The starting design is an antibody Fv modelled against a largely helical surface of mandibular organ-inhibiting hormone from Libinia emarginata.

Target sequence: QIFDPSCKGLYDRGLFSDLEHVCKDCYNLYRNPQVTSACRVNCYSNRVFRQCMEDLLLMEDFDKYARAIQTV

Starting design: VH: QVQLQQSGPRLVRPSQTLSLTCAISGDSITADYAEHSWIRQSPSRGLEWLGRTEYVWRPNNDYAVSVKSRITVNPDTSRNQFTLQLNSVTPEDTALYYCARLSPVRSSPFGVYFGYWGQGTLVTVSS VL: QSALTQPASVSGSPGQSITISCTGTSSDVDYIDYINWYQQHPDKAPKVLLYEVSKRPSGVSSRFSGSKSGNTASLTISGLQAEDQADYHCSSEVEVGIFVFGGGTKLTVL

All structures are computed, and each outcome comes from comparing predicted interfaces, not from measurement. Binder residues are marked heavy or light and numbered sequentially along each chain.

Heavy W57 in CDR-H2 rests on a mostly hydrophobic patch including target F49, F62, A66 and I69. Heavy E35 and light E93 form salt bridges with target R47. In CDR-H3, heavy P109 meets target Y30 and Q51, while heavy F110 covers target Q34, V35 and A38. Each variant is built on the best design so far, called the template.

## Variant 1

Is the variant with heavy E54Q and light D30N a poorer binder than the template?

Prediction: No, an equivalent one, so the template stays. Both acids only graze the target, which may explain why neutral amides are tolerated. The variant's pose is uncertain.

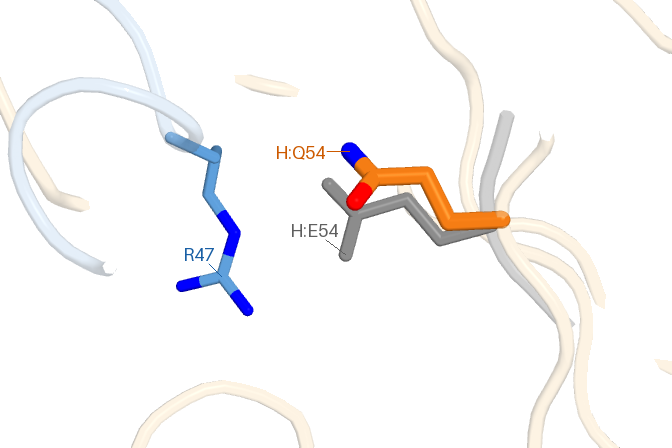
Heavy E54Q near target R47, with the old binder overlaid on the new pose (old side chain gray, new orange, target blue). Here and below, any dashes link polar atoms that lie close in one sampled model; the text follows the consensus of the predictions, so the two can differ.

## Variant 2

What's the verdict on heavy R106Q, heavy V112M and light Y34S?

Prediction: Neutral, with binding and template unchanged. Heavy R106 pairs with target E54, heavy V112 touches target R47, and light Y34 hydrogen-bonds to target N32 and Q34. These side chains seem replaceable, though no reliable pose shows what compensates.

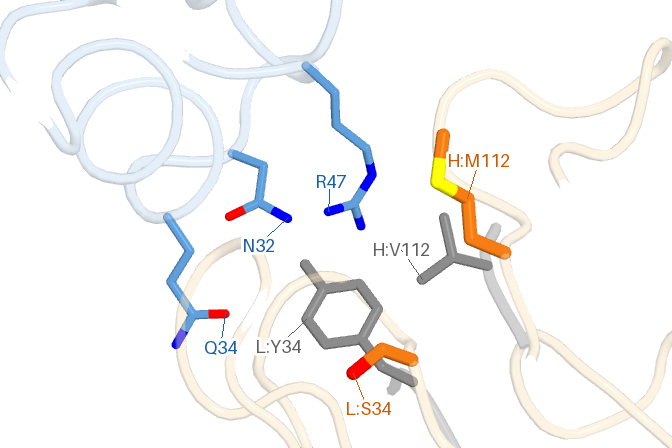
Heavy V112M and light Y34S beside target N32, Q34 and R47.

## Variant 3

Are heavy W57F and P109L likely to hurt the interaction?

Prediction: Yes, they likely hurt it, and are dropped. One shrinks the ring on the hydrophobic patch; the other replaces a rigid proline beside target Y30 and Q51. With the pose unresolved and the substitutions paired, neither can be singled out.

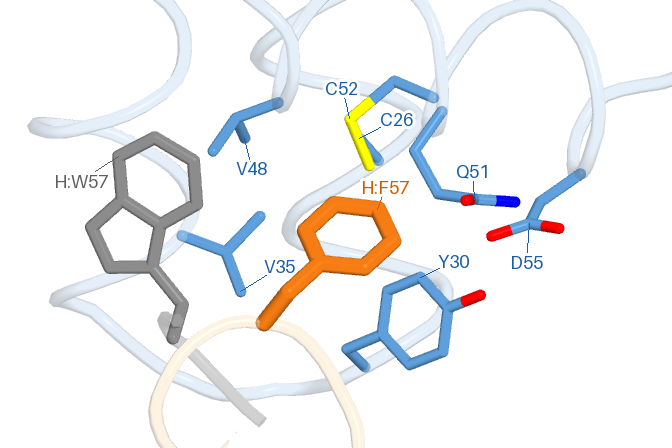
Heavy W57F, overlaid on the new pose, near target Y30, V35 and V48.

## Variant 4

Do heavy Y33K, R106K and S108L weaken binding?

Prediction: Yes, they do, and the template stands. Heavy Y33 in CDR-H1 lies against target R50, heavy R106 pairs with target E54, and heavy S108 brushes target Q51. Losing the aromatic ring may cost packing, but the new contacts are uncertain.

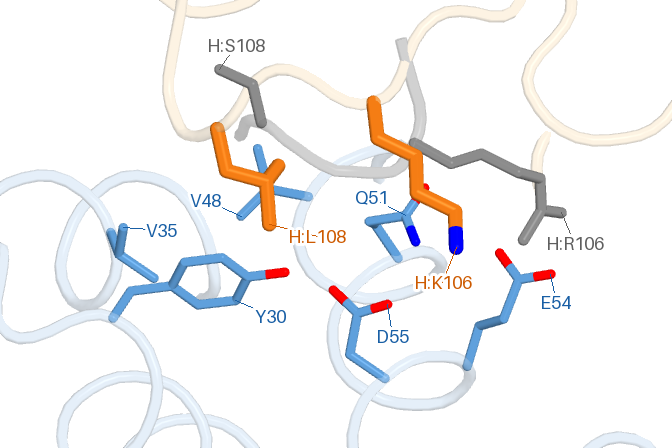
Heavy S108L and R106K, overlaid on the new pose, near target Y30, Q51 and E54.

## Variant 5

Is the variant with heavy N60K and light G97E better, worse or the same?

Prediction: The same, so neither is kept. Heavy N60 contacts target N42, and light G97 skims target R47. An acid near that arginine might seem attractive, but no gain or dependable pose emerges.

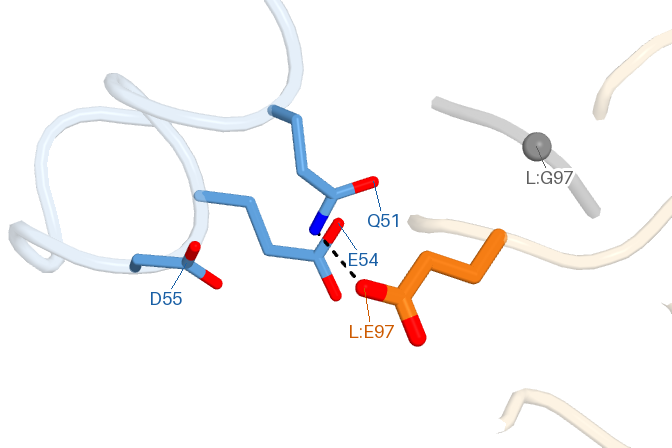
Light G97E, overlaid on the new pose, near target Q51, E54 and D55.

## Variant 6

Do heavy F110V, heavy V112Q and light V96Q make a poorer binder?

Prediction: No, an equivalent one, leaving the template in place. The original side chains give nonpolar contact with target V35, R47 and V41, respectively. Without a trustworthy pose, the tolerance for smaller or more polar replacements is unexplained.

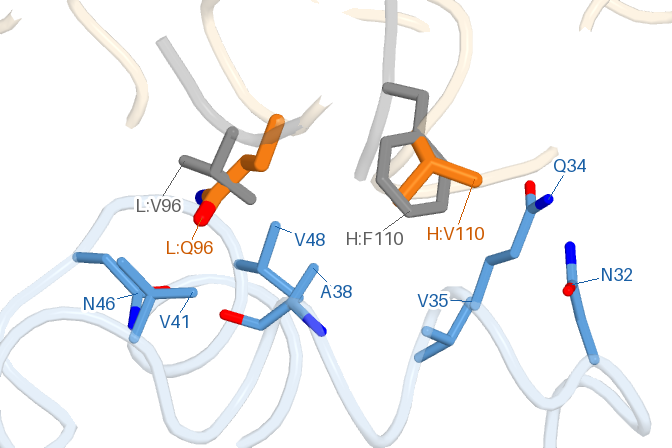
Heavy F110V and light V96Q beside target V35, A38 and V41.

## Variant 7

What's the verdict on heavy Y33S, S107L and S108Y?

Prediction: Unfavourable, with weaker binding, so all are discarded. The ring against target R50 disappears, and two CDR-H3 serines that just reach target Q51 become bulky. Lost packing or crowding could be responsible, though the pose is unsettled.

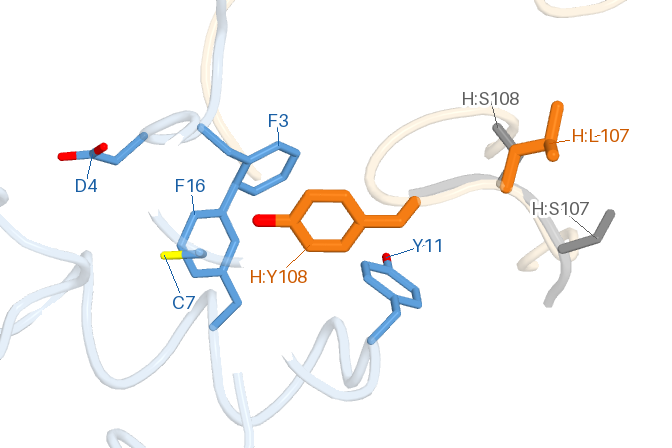
Heavy S108Y and S107L, overlaid on the new pose, near target F3, Y11 and F16.

## Variant 8

Are heavy R58Q, light V29Q and light D30Y likely to hurt the interaction?

Prediction: No, they should help, and this becomes the template. Heavy R58 hydrogen-bonds to the backbone of target I69; glutamine instead bonds with target N42 and, through its own backbone, target S45. Its shorter, neutral side chain may suit this polar loop. The new CDR-L1 residues make no lasting contact. However, the pose shifts and heavy Y33 gains a hydrogen bond to target E54, so credit is hard to assign.

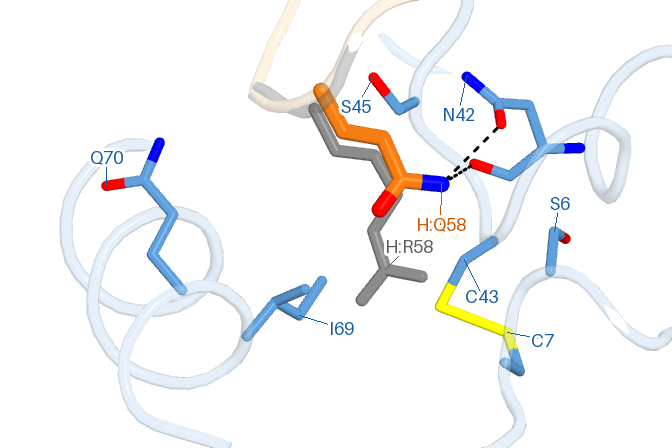
Heavy R58Q beside target N42, S45 and I69.

## Variant 9

Do heavy W57L, heavy Q58H and light F99V weaken binding?

Prediction: Yes, and the template holds. Leucine loses the tryptophan's contacts with target F49, A66 and I69, suggesting that it is too small for the patch. Histidine gives up the bonds to target N42, and light V99 loses a marginal contact with target R47.

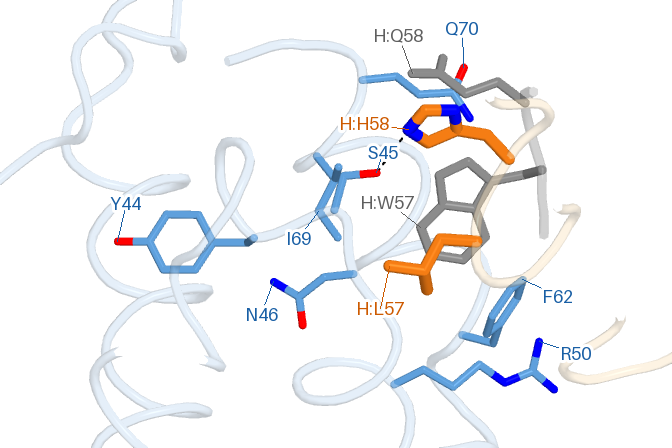
Heavy W57L and Q58H, overlaid on the new pose, near target S45, F62 and Q70.

## Variant 10

Is the variant with heavy Y55L, Q58R and R106P better, worse or the same?

Prediction: The same, and it is set aside. Heavy R58 trades bonds with target N42 for bonds to the backbone of target I69 and V72, perhaps an even exchange. Heavy L55 loses a faint contact, and heavy P106 scarcely reaches target Q51.

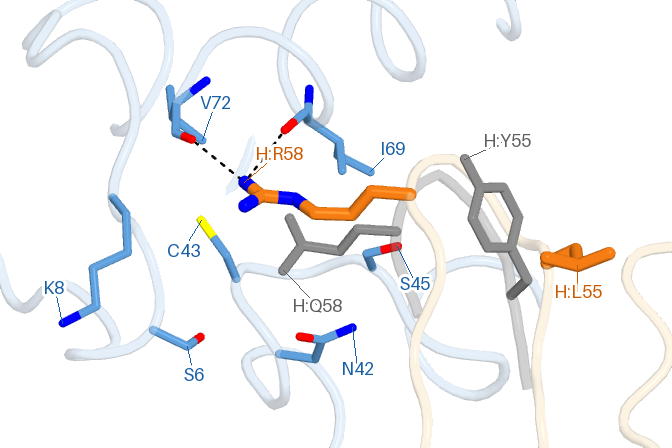
Heavy Q58R and Y55L beside target N42, I69 and V72.

## Variant 11

Is the variant with heavy W57F and light V96L a poorer binder?

Prediction: No, a better one, and it becomes the template. Heavy F57 keeps the hydrophobic patch, losing target Y44 but adding target R50 and M53. In CDR-L3, light L96 retains target A38 and V48 while extending to target V41, N46 and R47. Either may improve packing. Heavy W57F also appears in the poorer variant 3, so the accompanying residues probably matter.

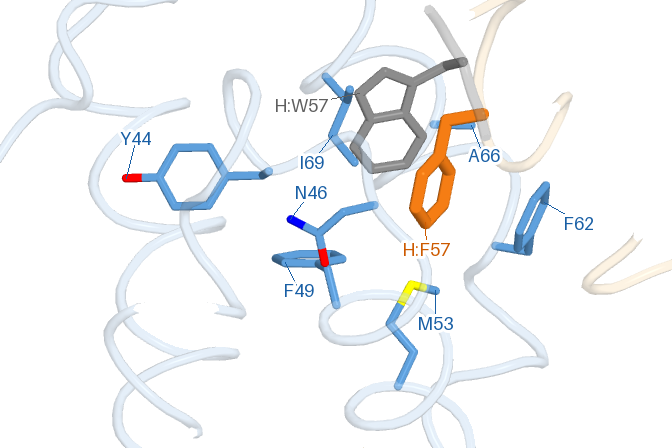
Heavy W57F among target F49, M53, F62, A66 and I69.

## Variant 12

What's the verdict on heavy Q58R, light Y30G and light L96V?

Prediction: Unfavourable, with weaker binding, so none is kept. Light V96 no longer reaches target V41 or N46, consistent with leucine fitting better. Yet light G30 also loses a glancing contact, and heavy R58 forms new bonds to target N42 and I69, so the cause is not isolated.

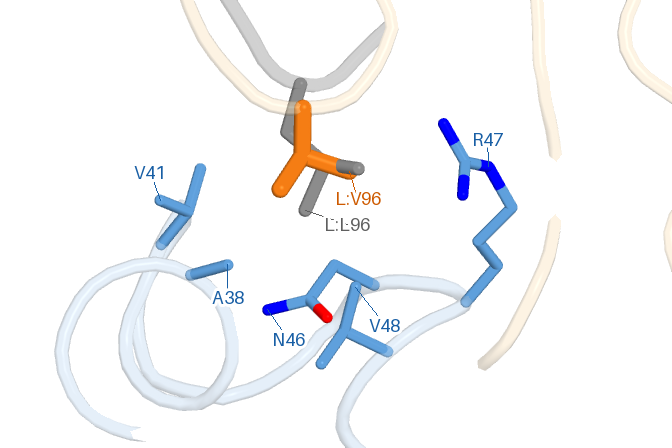
Light L96V beside target A38, V41, N46 and V48.

## Variant 13

Are heavy Q58R, light V53A and light E95R likely to hurt the interaction?

Prediction: Yes, they likely do, and the template remains. The binder sits differently: heavy R58 leaves target S45 and Q70 to pair with target D55, while light R95 pairs with target E54. Light position 53 stays out of contact. The new salt bridges apparently do not make up for the old fit.

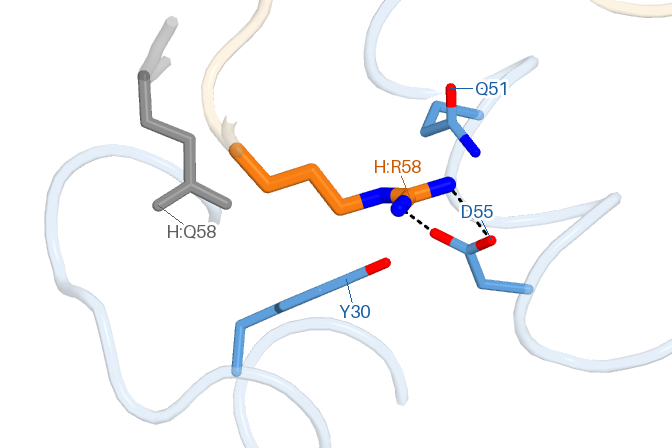
Heavy Q58R, overlaid on the new pose, near target Y30, Q51 and D55.

## Variant 14

Do heavy Q58R, heavy P109L and light Q29V weaken binding?

Prediction: Yes, so they are dropped. Heavy R58 approaches target K8, where like charges may repel. Heavy L109 adds target V48 and Q51 to the proline's contacts, while light position 29 remains off the interface.

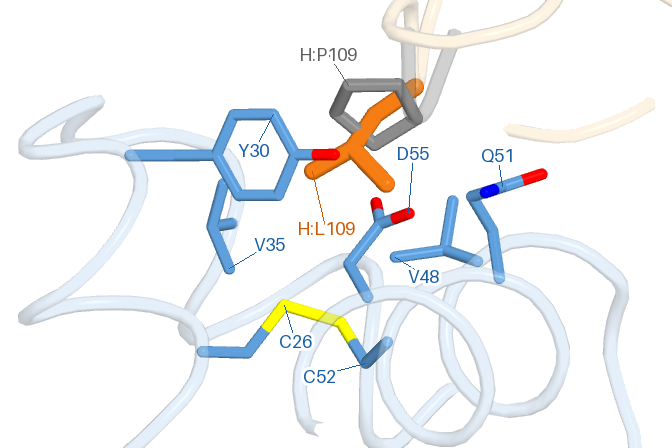
Heavy P109L beside target Y30, V35, V48 and Q51.

## Variant 15

Is the variant with heavy G115E, light Q29V and light Y30D better, worse or the same?

Prediction: Better, making it the template. Both light positions regain their starting residues. None of the three engages the target firmly before or after, so direct contacts do not explain the gain. Heavy V105 and P109 gain contacts with target R47, hinting that CDR-H3 settles differently.

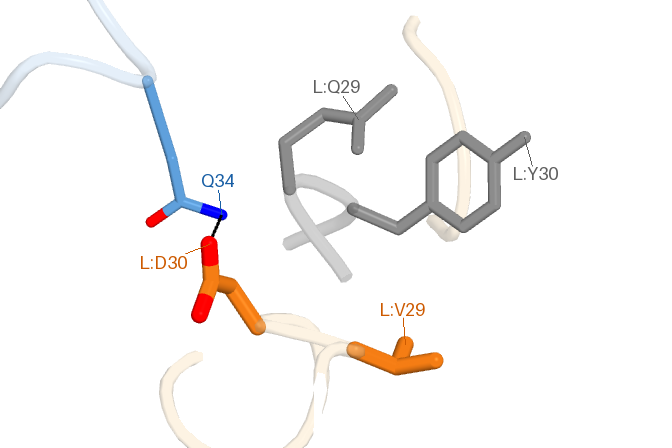
Light Y30D and Q29V, overlaid on the new pose, near target Q34.

## Variant 16

Do heavy P109L and light I32F make a poorer binder?

Prediction: No, an equivalent one, and the template stays. Leucine loses target V48 but preserves the proline's other contacts, including the backbone hydrogen bond to target R47, which may suffice. Light position 32 has no stable contact either way.

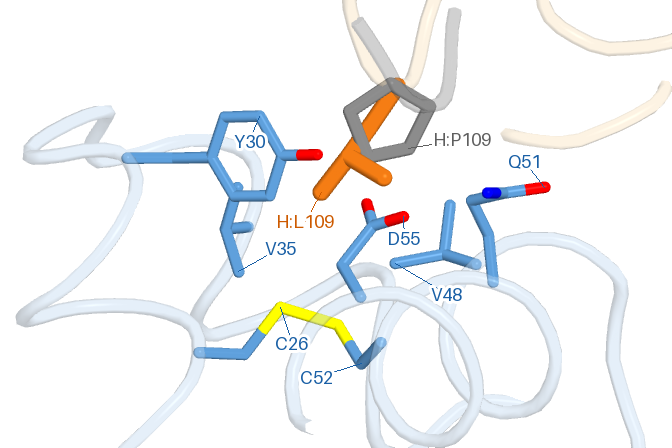
Heavy P109L beside target Y30, V35 and Q51.

## What the target wants

Variant 15 is the overall best, carrying heavy W57F, R58Q and G115E with light V96L. It is predicted to bind far better than the starting design, with moderate confidence in its interface.

Final design: VH: QVQLQQSGPRLVRPSQTLSLTCAISGDSITADYAEHSWIRQSPSRGLEWLGRTEYVFQPNNDYAVSVKSRITVNPDTSRNQFTLQLNSVTPEDTALYYCARLSPVRSSPFGVYFEYWGQGTLVTVSS VL: QSALTQPASVSGSPGQSITISCTGTSSDVDYIDYINWYQQHPDKAPKVLLYEVSKRPSGVSSRFSGSKSGNTASLTISGLQAEDQADYHCSSEVELGIFVFGGGTKLTVL

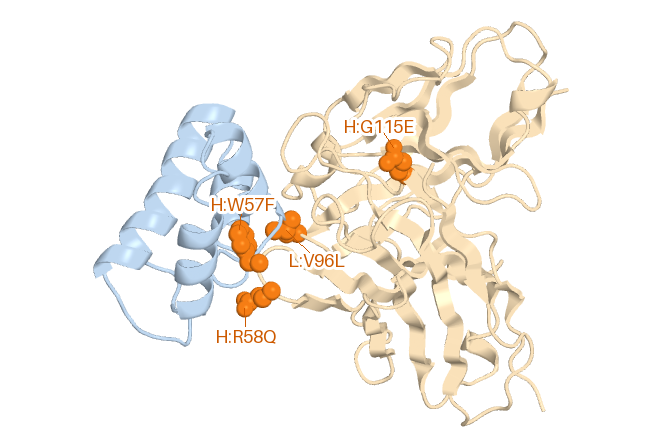
The final complex, with the target pale blue, the binder pale orange and the changed side chains as orange spheres.

Because substitutions always come in groups, preferences at single positions are inferences. The predictions favour an aromatic ring at heavy 57 against target F49, F62, A66 and I69, a neutral glutamine at heavy 58 beside target S45, and leucine at light 96 against target A38, V41 and V48. Any benefit from heavy E115 appears indirect.

The acids at heavy 35 and light 93 pair with target R47, though neither is ever varied. Nonpolar heavy P109 and F110 cover the area around target V35, and both tolerate some change.

The predictions argue against replacing heavy Y33 with lysine or serine while enlarging heavy S108, and against combinations that put leucine at heavy 57. Arginine at heavy 58 is also best avoided, since variants restoring it are at most equivalent and usually poorer.